Client: How does a binder grip a surface that mixes greasy side chains with polar amides, charges and strand backbone? My target is a gammaproteobacterial holo-[acyl-carrier-protein] synthase, and my binder is a nanobody.

Target: MIKGVGIDLVDKSRIGSALKKHGINFENKILSKNESIELSQRKTFSKKISYISNNFACKEALSKVLGRGFSEGIRFKDIEILRNDEGKPFVNLYGKALDEAKVLSINNIQISISDSRESSIAMAIGESL

Starting nanobody: QVQLQESGGGLVQPGGSLRLSCAASGFTISGYTMGWFRQAPGKEREFVAASSGRGGVTNYADSVKGRFTISTDNAKNTVYLQMNSLNSGDTAVYYCAASRLLINGLRDPDDVDYWGQGTQVTVSS

Computed backbone of the complex, before any changes:
Amino acid sequence: MIKGVGIDLVDKSRIGSALKKHGINFENKILSKNESIELSQRKTFSKKISYISNNFACKEALSKVLGRGFSEGIRFKDIEILRNDEGKPFVNLYGKALDEAKVLSINNIQISISDSRESSIAMAIGESL
Amino acid sequence: QVQLQESGGGLVQPGGSLRLSCAASGFTISGYTMGWFRQAPGKEREFVAASSGRGGVTNYADSVKGRFTISTDNAKNTVYLQMNSLNSGDTAVYYCAASRLLINGLRDPDDVDYWGQGTQVTVSS
């Protein structure tokens, strides 16, 4: 049963500006430890921006599925977006994000990401299996 | 009736290896997050490793990364933990765990739906 759907569009230039201005502090605010490990595997600044932008869009899309914004106690780190061996994104939830998913009877999440040179778009589906 | 049955524990010398097995009955492991926790005397039960039923994604405690490997055999409905380069800090009772929750990597014991009875691993000094 589908419990919710979220979509978000992110301008990569804003991510690039934040990264240049704040560096590792921005990365640590947005990314979990495991996401930072995946980021380290991207070799160019452009690929690093794309990774962060894509994951940021996923986290925003998921906040809409959960019906709670990041100003309401969910941290960006609580929504962890990783890639499997085939490159497919998947989600781990922690902390308040996991608590809200449990309240909504969401035990599985589907994620899809697409990006262009300038933008990232992400869609999230929360489901009860 | 759901059961998780661990095997493969025992006494091993430092630097040695063991392979733990967990045979599941009463449910199909591919629909669950399967994992391993451990508990040393006087300590809380701690996460070791998990494998998600969605795409076989694995997650490890920092203390075992690179030394331990979790795997599954869906045909045998069995989860394994290959433990290499064992040291005295790995001495504990190891528990197989299963959760219907597919979205958190099974790090919190409160999220576990089913526990095994445990198997002792002892690394002699």

Consultant: It must cover the greasy parts while giving buried polar groups partners. All structures and binding effects here are computational predictions, not measurements. Numbering runs sequentially along each chain, without an antibody scheme.

Client: The binder's Asp111, in CDR3, forms a salt bridge with target Lys102. Does Asp111 to Phe raise binding?

Consultant: No, predicted binding falls sharply, with no reliable pose. Phenylalanine cannot pair with lysine's charge, which probably matters.

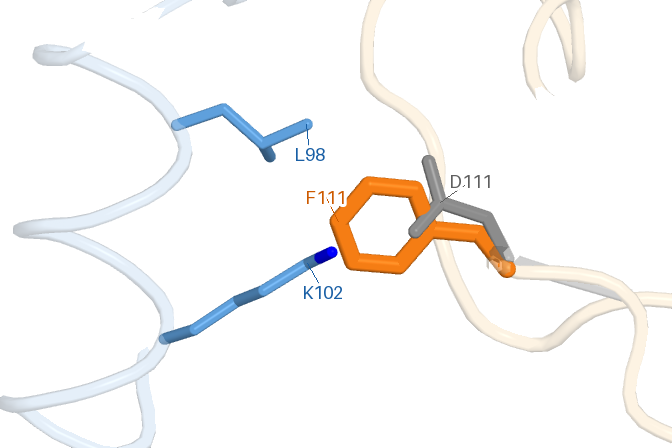
Asp111 to Phe, overlaid on the starting pose near target Leu98 and Lys102, with the old side chain gray, the new orange and target residues blue. These views use one predicted model apiece and draw its polar contacts as dashes; the description keeps to bonds found in a majority of the models.

Client: In CDR3, Ile103 bonds backbone to backbone with target Leu93 and nestles against Leu93, Leu98, Asn107, Asn108 and Ile109. Binder Arg107 grazes target Tyr94. Do Ile103 to Ser and Arg107 to Trp improve binding?

Consultant: No, it declines steeply in the model, and placement is uncertain. Serine may leave a greasy pocket empty, though tryptophan could contribute.

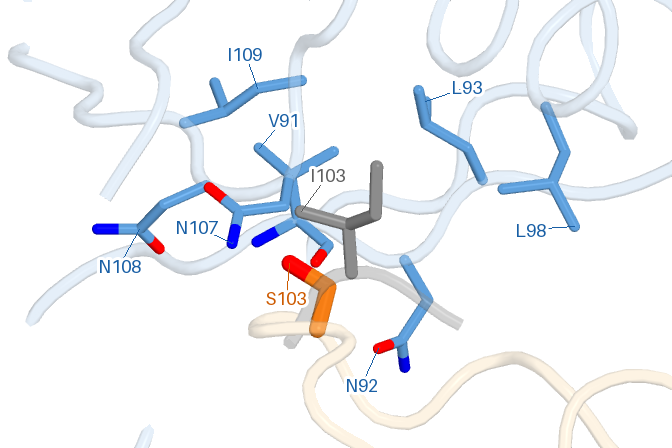
Ile103 to Ser, overlaid near target Leu93, Leu98 and Ile109.

Client: CDR3's Leu102 makes a backbone hydrogen bond with target Asn107. Should Leu102 to His bind worse?

Consultant: No, about the same is expected, so the start remains the current lead. Histidine adds contact with target Asn107 and Asn108 and keeps the bond, which may matter more.

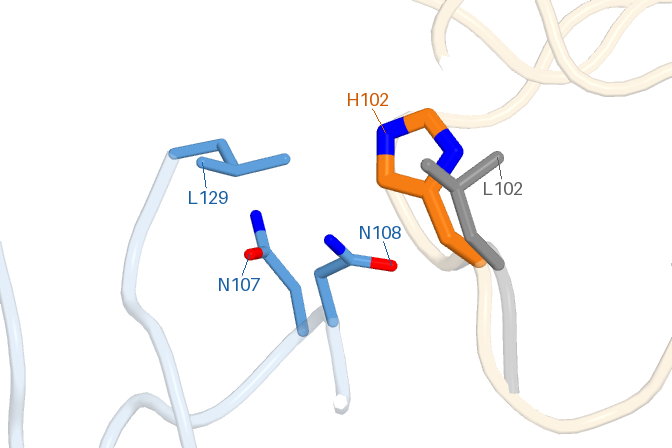
Leu102 to His beside target Asn107 and Asn108.

Client: CDR3's Asn104 rests on the target's helical Leu98. How does binding shift with Asn104 to Gly?

Consultant: Upward, by prediction, making this mutant the current lead. Glycine only brushes target Leu93 and Leu98, while binder Ile103 trades target Leu98 for Ile106. Perhaps the polar amide suits that greasy spot poorly.

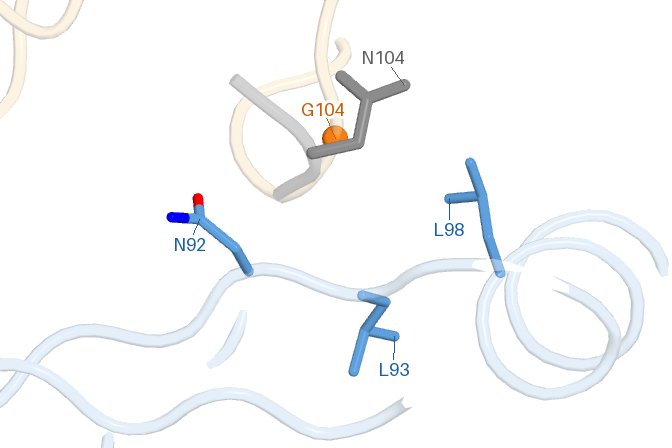
Asn104 to Gly near target Leu93 and Leu98.

Client: CDR3's Leu101 leans on target Asn107, and Ile103 fills its pocket. Do Leu101 to Val and Ile103 to Thr hurt or help?

Consultant: They hurt predicted binding badly, leaving no trustworthy pose. Both shorten a side chain, and threonine may put a hydroxyl among hydrocarbons.

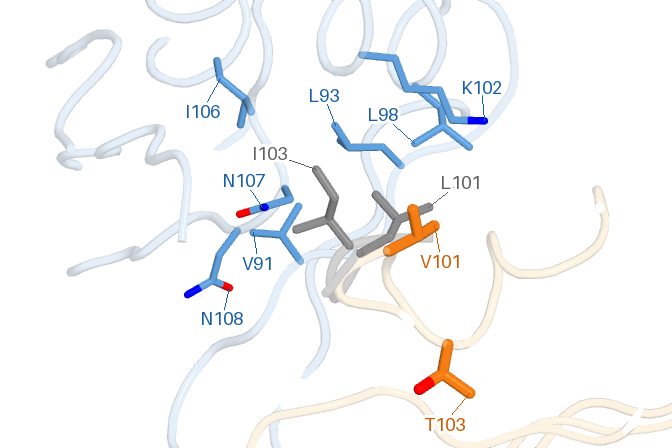
Ile103 to Thr and Leu101 to Val, overlaid near target Leu93, Leu98 and Asn107.

Client: CDR2's Arg54 hydrogen-bonds to target Asn108 and the Val91 backbone. Leu102 holds target Asn107 and touches Asn108. Do Arg54 to Asn and Leu102 to Ile raise binding?

Consultant: No, computed binding drops, and the pose is doubtful. Asparagine may lack reach, or isoleucine's branching may disturb the backbone pairing.

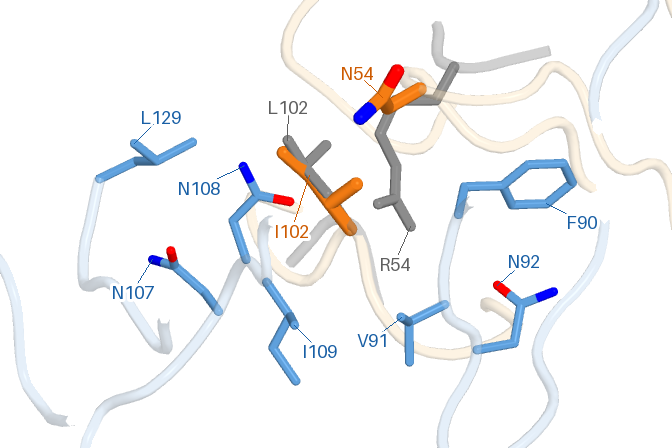
Arg54 to Asn and Leu102 to Ile near target Val91, Asn107 and Asn108.

Client: Gly55 in CDR2 and Leu106 in CDR3 have no lasting target contact. Do Gly55 to Tyr and Leu106 to Gly improve on the current lead?

Consultant: Yes, predicted binding improves greatly, and both carry forward. Tyrosine lies against target Lys88 and Phe90 and hydrogen-bonds to Asn108 and, through backbone, Asn84. Binder Arg100 gains a backbone bond to target Asn107, while Gly106 makes no stable contact. A ring with a polar tip plausibly suits this mixed surface, though neither edit is tested alone.

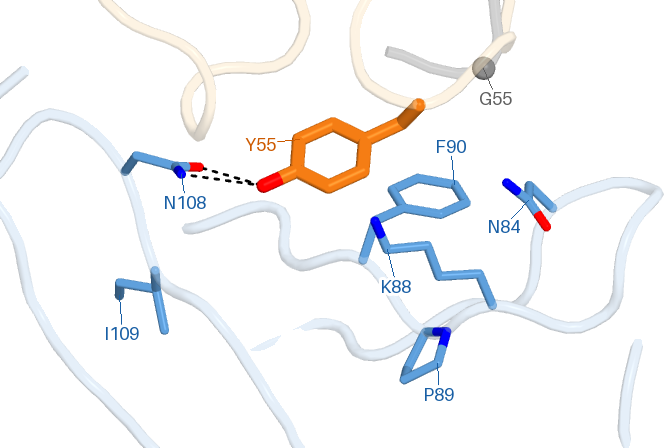
Gly55 to Tyr among target Asn84, Lys88, Phe90 and Asn108.

Client: Leu102 still holds target Asn107, and CDR3's Gly105 skims target Asn92. Should Leu102 to His with Gly105 to Leu bind worse?

Consultant: No, the prediction is about level, so neither is kept. Histidine preserves the contacts, and leucine settles on target Asn92 and Tyr94 without evident benefit.

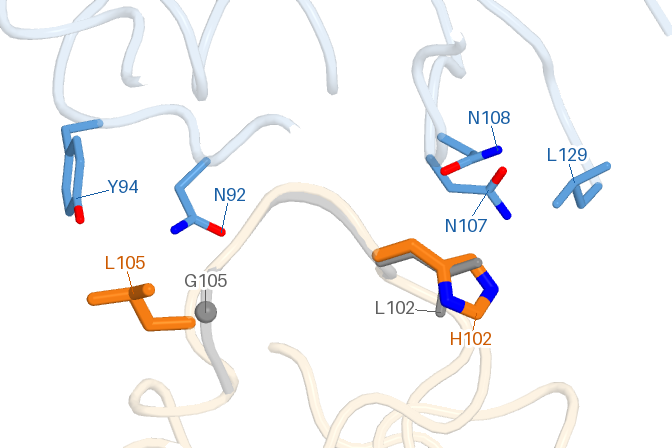
Leu102 to His and Gly105 to Leu near target Asn92, Tyr94 and Asn107.

Client: CDR2's Val57 touches target Asn84 and Phe90, and Ile103 sits between target Leu93 and Ile109. How does binding shift with Val57 to Leu and Ile103 to Val?

Consultant: Far downward in the model, with no dependable pose. Valine may underfill the pocket, or leucine may crowd target Phe90.

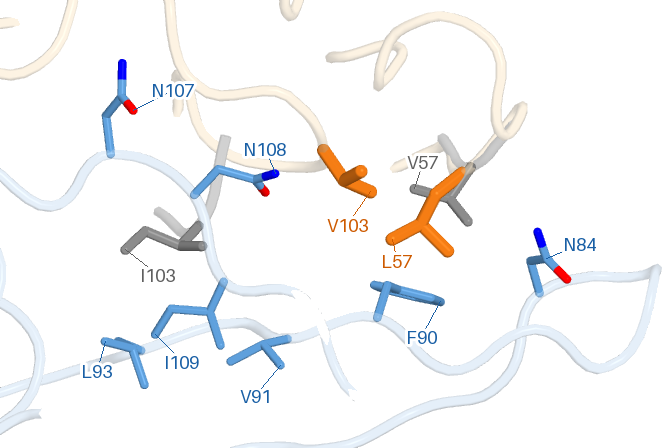
Ile103 to Val and Val57 to Leu, overlaid near target Phe90, Leu93 and Ile109.

Client: From that same pocket, does Ile103 to Trp alone hurt or help?

Consultant: It hurts predicted binding severely, and no pose is convincing. Tryptophan is greasy too, but probably too bulky.

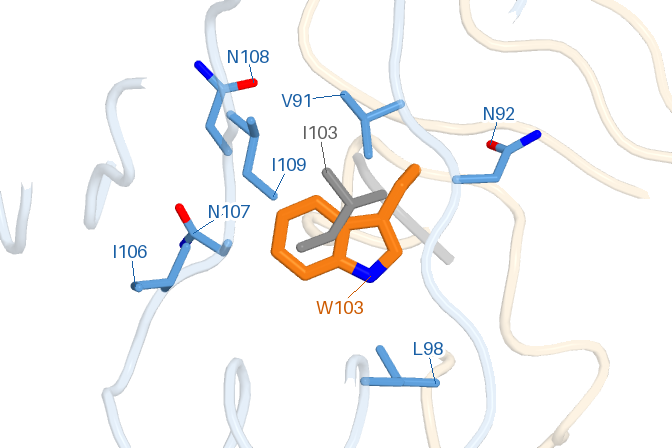
Ile103 to Trp near target Leu98, Ile106 and Ile109.

Client: CDR1's Gly31 has no steady partner, and Gly104 grazes target Leu93. Do Gly31 to Arg and Gly104 to Thr raise binding?

Consultant: They are predicted to, and this becomes the current lead. Threonine meets target Leu98, perhaps through its methyl, although binder Leu101 loses target Leu98 and binder Ile103 loses target Ile106. Arginine finds no regular partner, but its share is unknown.

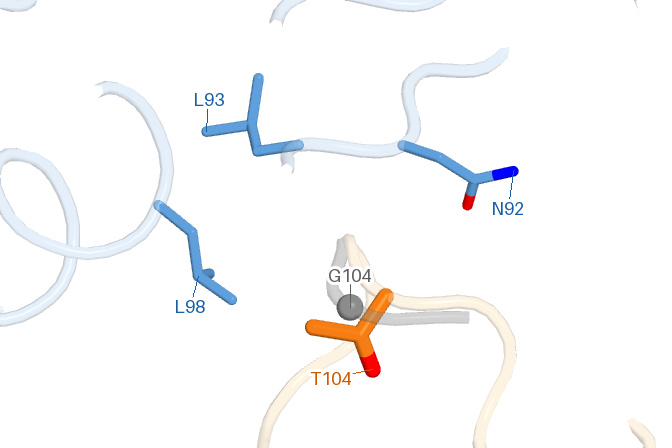
Gly104 to Thr beside target Leu93 and Leu98.

Client: CDR2's Ser52 makes no lasting contact, and Gly105 now has a backbone bond to target Asn92. Do Ser52 to Asn and Gly105 to Leu improve binding?

Consultant: Yes, modelled binding improves, and both are kept. Leucine rests against target Asn92 in place of that bond, while Asn52 stays unengaged. The earlier Leu105 mutant is level, and the contacts don't explain the difference.

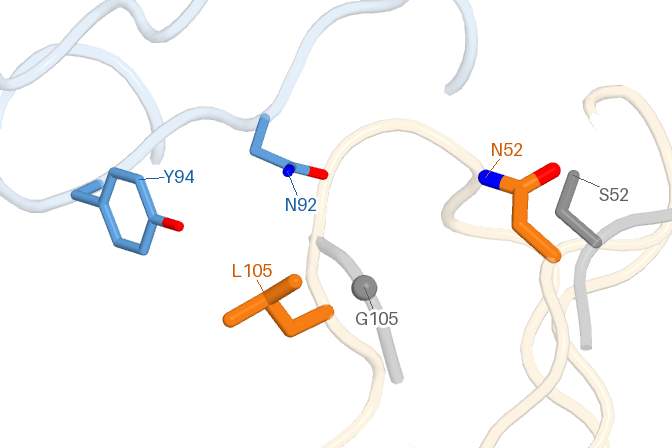
Gly105 to Leu and Ser52 to Asn, with target Asn92 and Tyr94.

Client: Leu101 touches target Asn107, and Thr104 touches target Leu98. Should Leu101 to Ile with Thr104 to Arg bind worse than the current lead?

Consultant: Yes, far worse is expected. Isoleucine only grazes target Leu98, Lys102 and Asn107, while arginine still meets Leu98. Looser packing or positive charge near target Lys102 could be responsible.

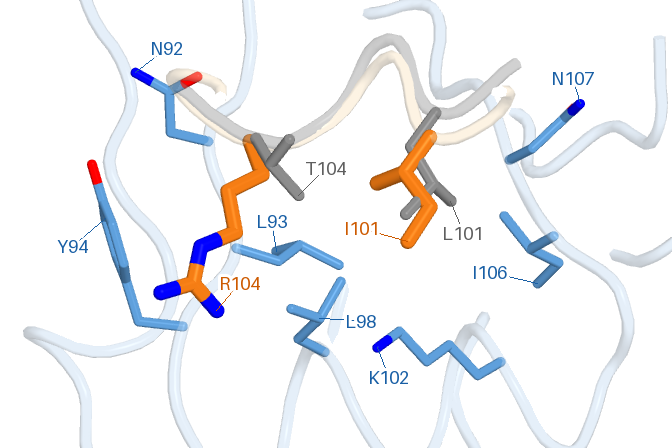
Thr104 to Arg and Leu101 to Ile near target Leu98, Lys102 and Asn107.

Client: Ile103 keeps its pocket, and Asp111 its bridge to target Lys102. How does binding shift with Ile103 to Arg and Asp111 to Glu?

Consultant: Steeply downward, by prediction, with placement unresolved. Glutamate retains the negative charge, so burying arginine is the likelier cause.

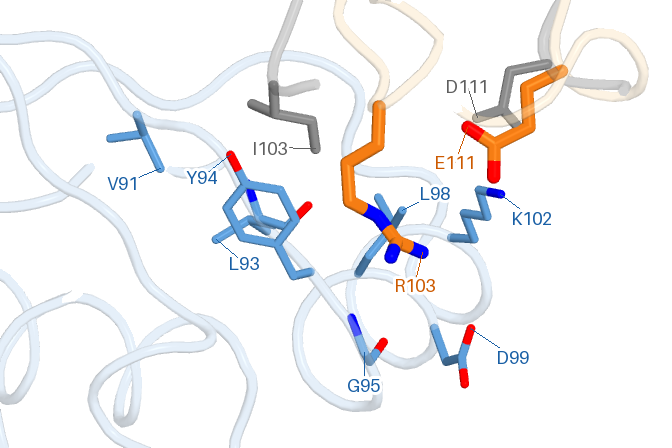
Ile103 to Arg and Asp111 to Glu, overlaid near target Leu93, Leu98 and Lys102.

Client: With Thr104 on target Leu98 and Asp111 paired with target Lys102, do Thr104 to Lys and Asp111 to Phe hurt or help?

Consultant: They hurt computed binding greatly, giving no credible pose. Phe111 alone does likewise in the starting design, so lysine's part is unclear.

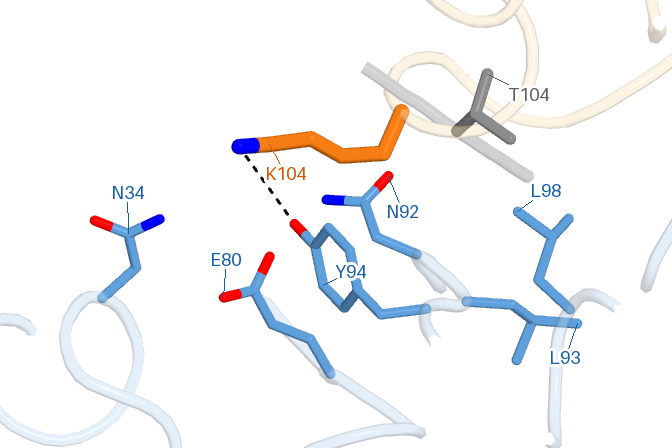
Thr104 to Lys near target Leu93 and Leu98.

Client: Arg31 brushes target Leu129, and Arg54 now rests on target Asn108. Do Arg31 to His and Arg54 to Lys raise binding?

Consultant: No, predicted binding is flat, and the current lead stays. Histidine has no steady contact, and lysine keeps target Asn108, suggesting another long cation can serve.

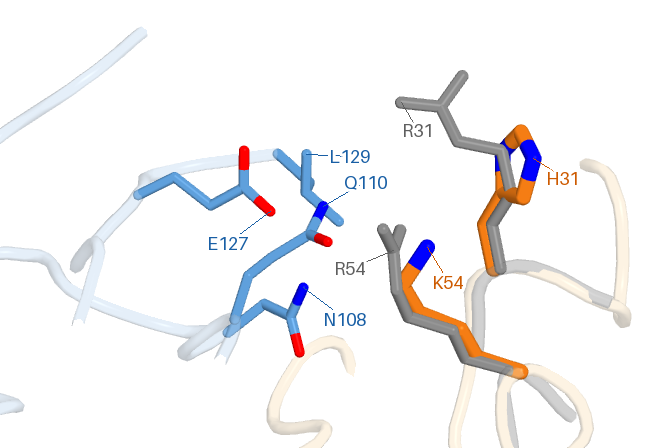
Arg54 to Lys and Arg31 to His near target Asn108 and Leu129.

Client: Which design is best overall?

Consultant: The one carrying Gly31 to Arg, Ser52 to Asn, Gly55 to Tyr, Asn104 to Thr, Gly105 to Leu and Leu106 to Gly. It has a confidently modelled interface and far better predicted binding than the start.

Final nanobody: QVQLQESGGGLVQPGGSLRLSCAASGFTISRYTMGWFRQAPGKEREFVAASNGRYGVTNYADSVKGRFTISTDNAKNTVYLQMNSLNSGDTAVYYCAASRLLITLGRDPDDVDYWGQGTQVTVSS

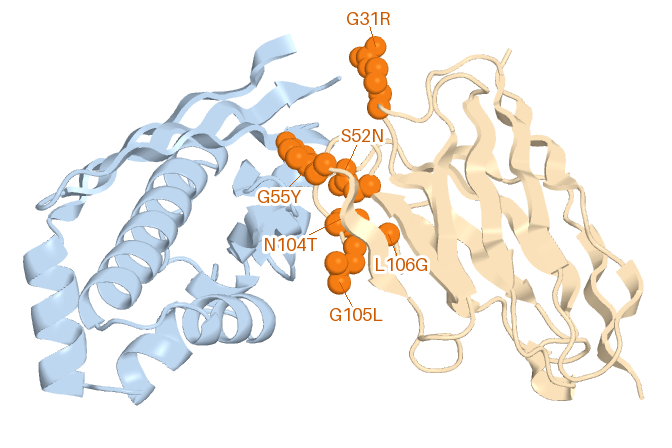
The final complex, with the target pale blue, the binder pale orange and changed side chains as orange spheres.

Client: What does this target want?

Consultant: The predictions favor a CDR3 whose backbone pairs with target Asn107 and Leu93, with binder Ile103 filling the pocket beside target Leu98 and Ile109, and binder Asp111 answering target Lys102. In CDR2, they favor Tyr55 and Val57 over target Phe90, and a long cation at 54. Binder position 102 accepts leucine or histidine, 104 favors glycine or threonine, and the best design has leucine at 101 and 105.

They disfavor tryptophan at 103 and phenylalanine at 111. Smaller or charged residues at 103, branching near the backbone at 101 or 102, and long cations at 104 also look risky, though that evidence comes only from paired edits.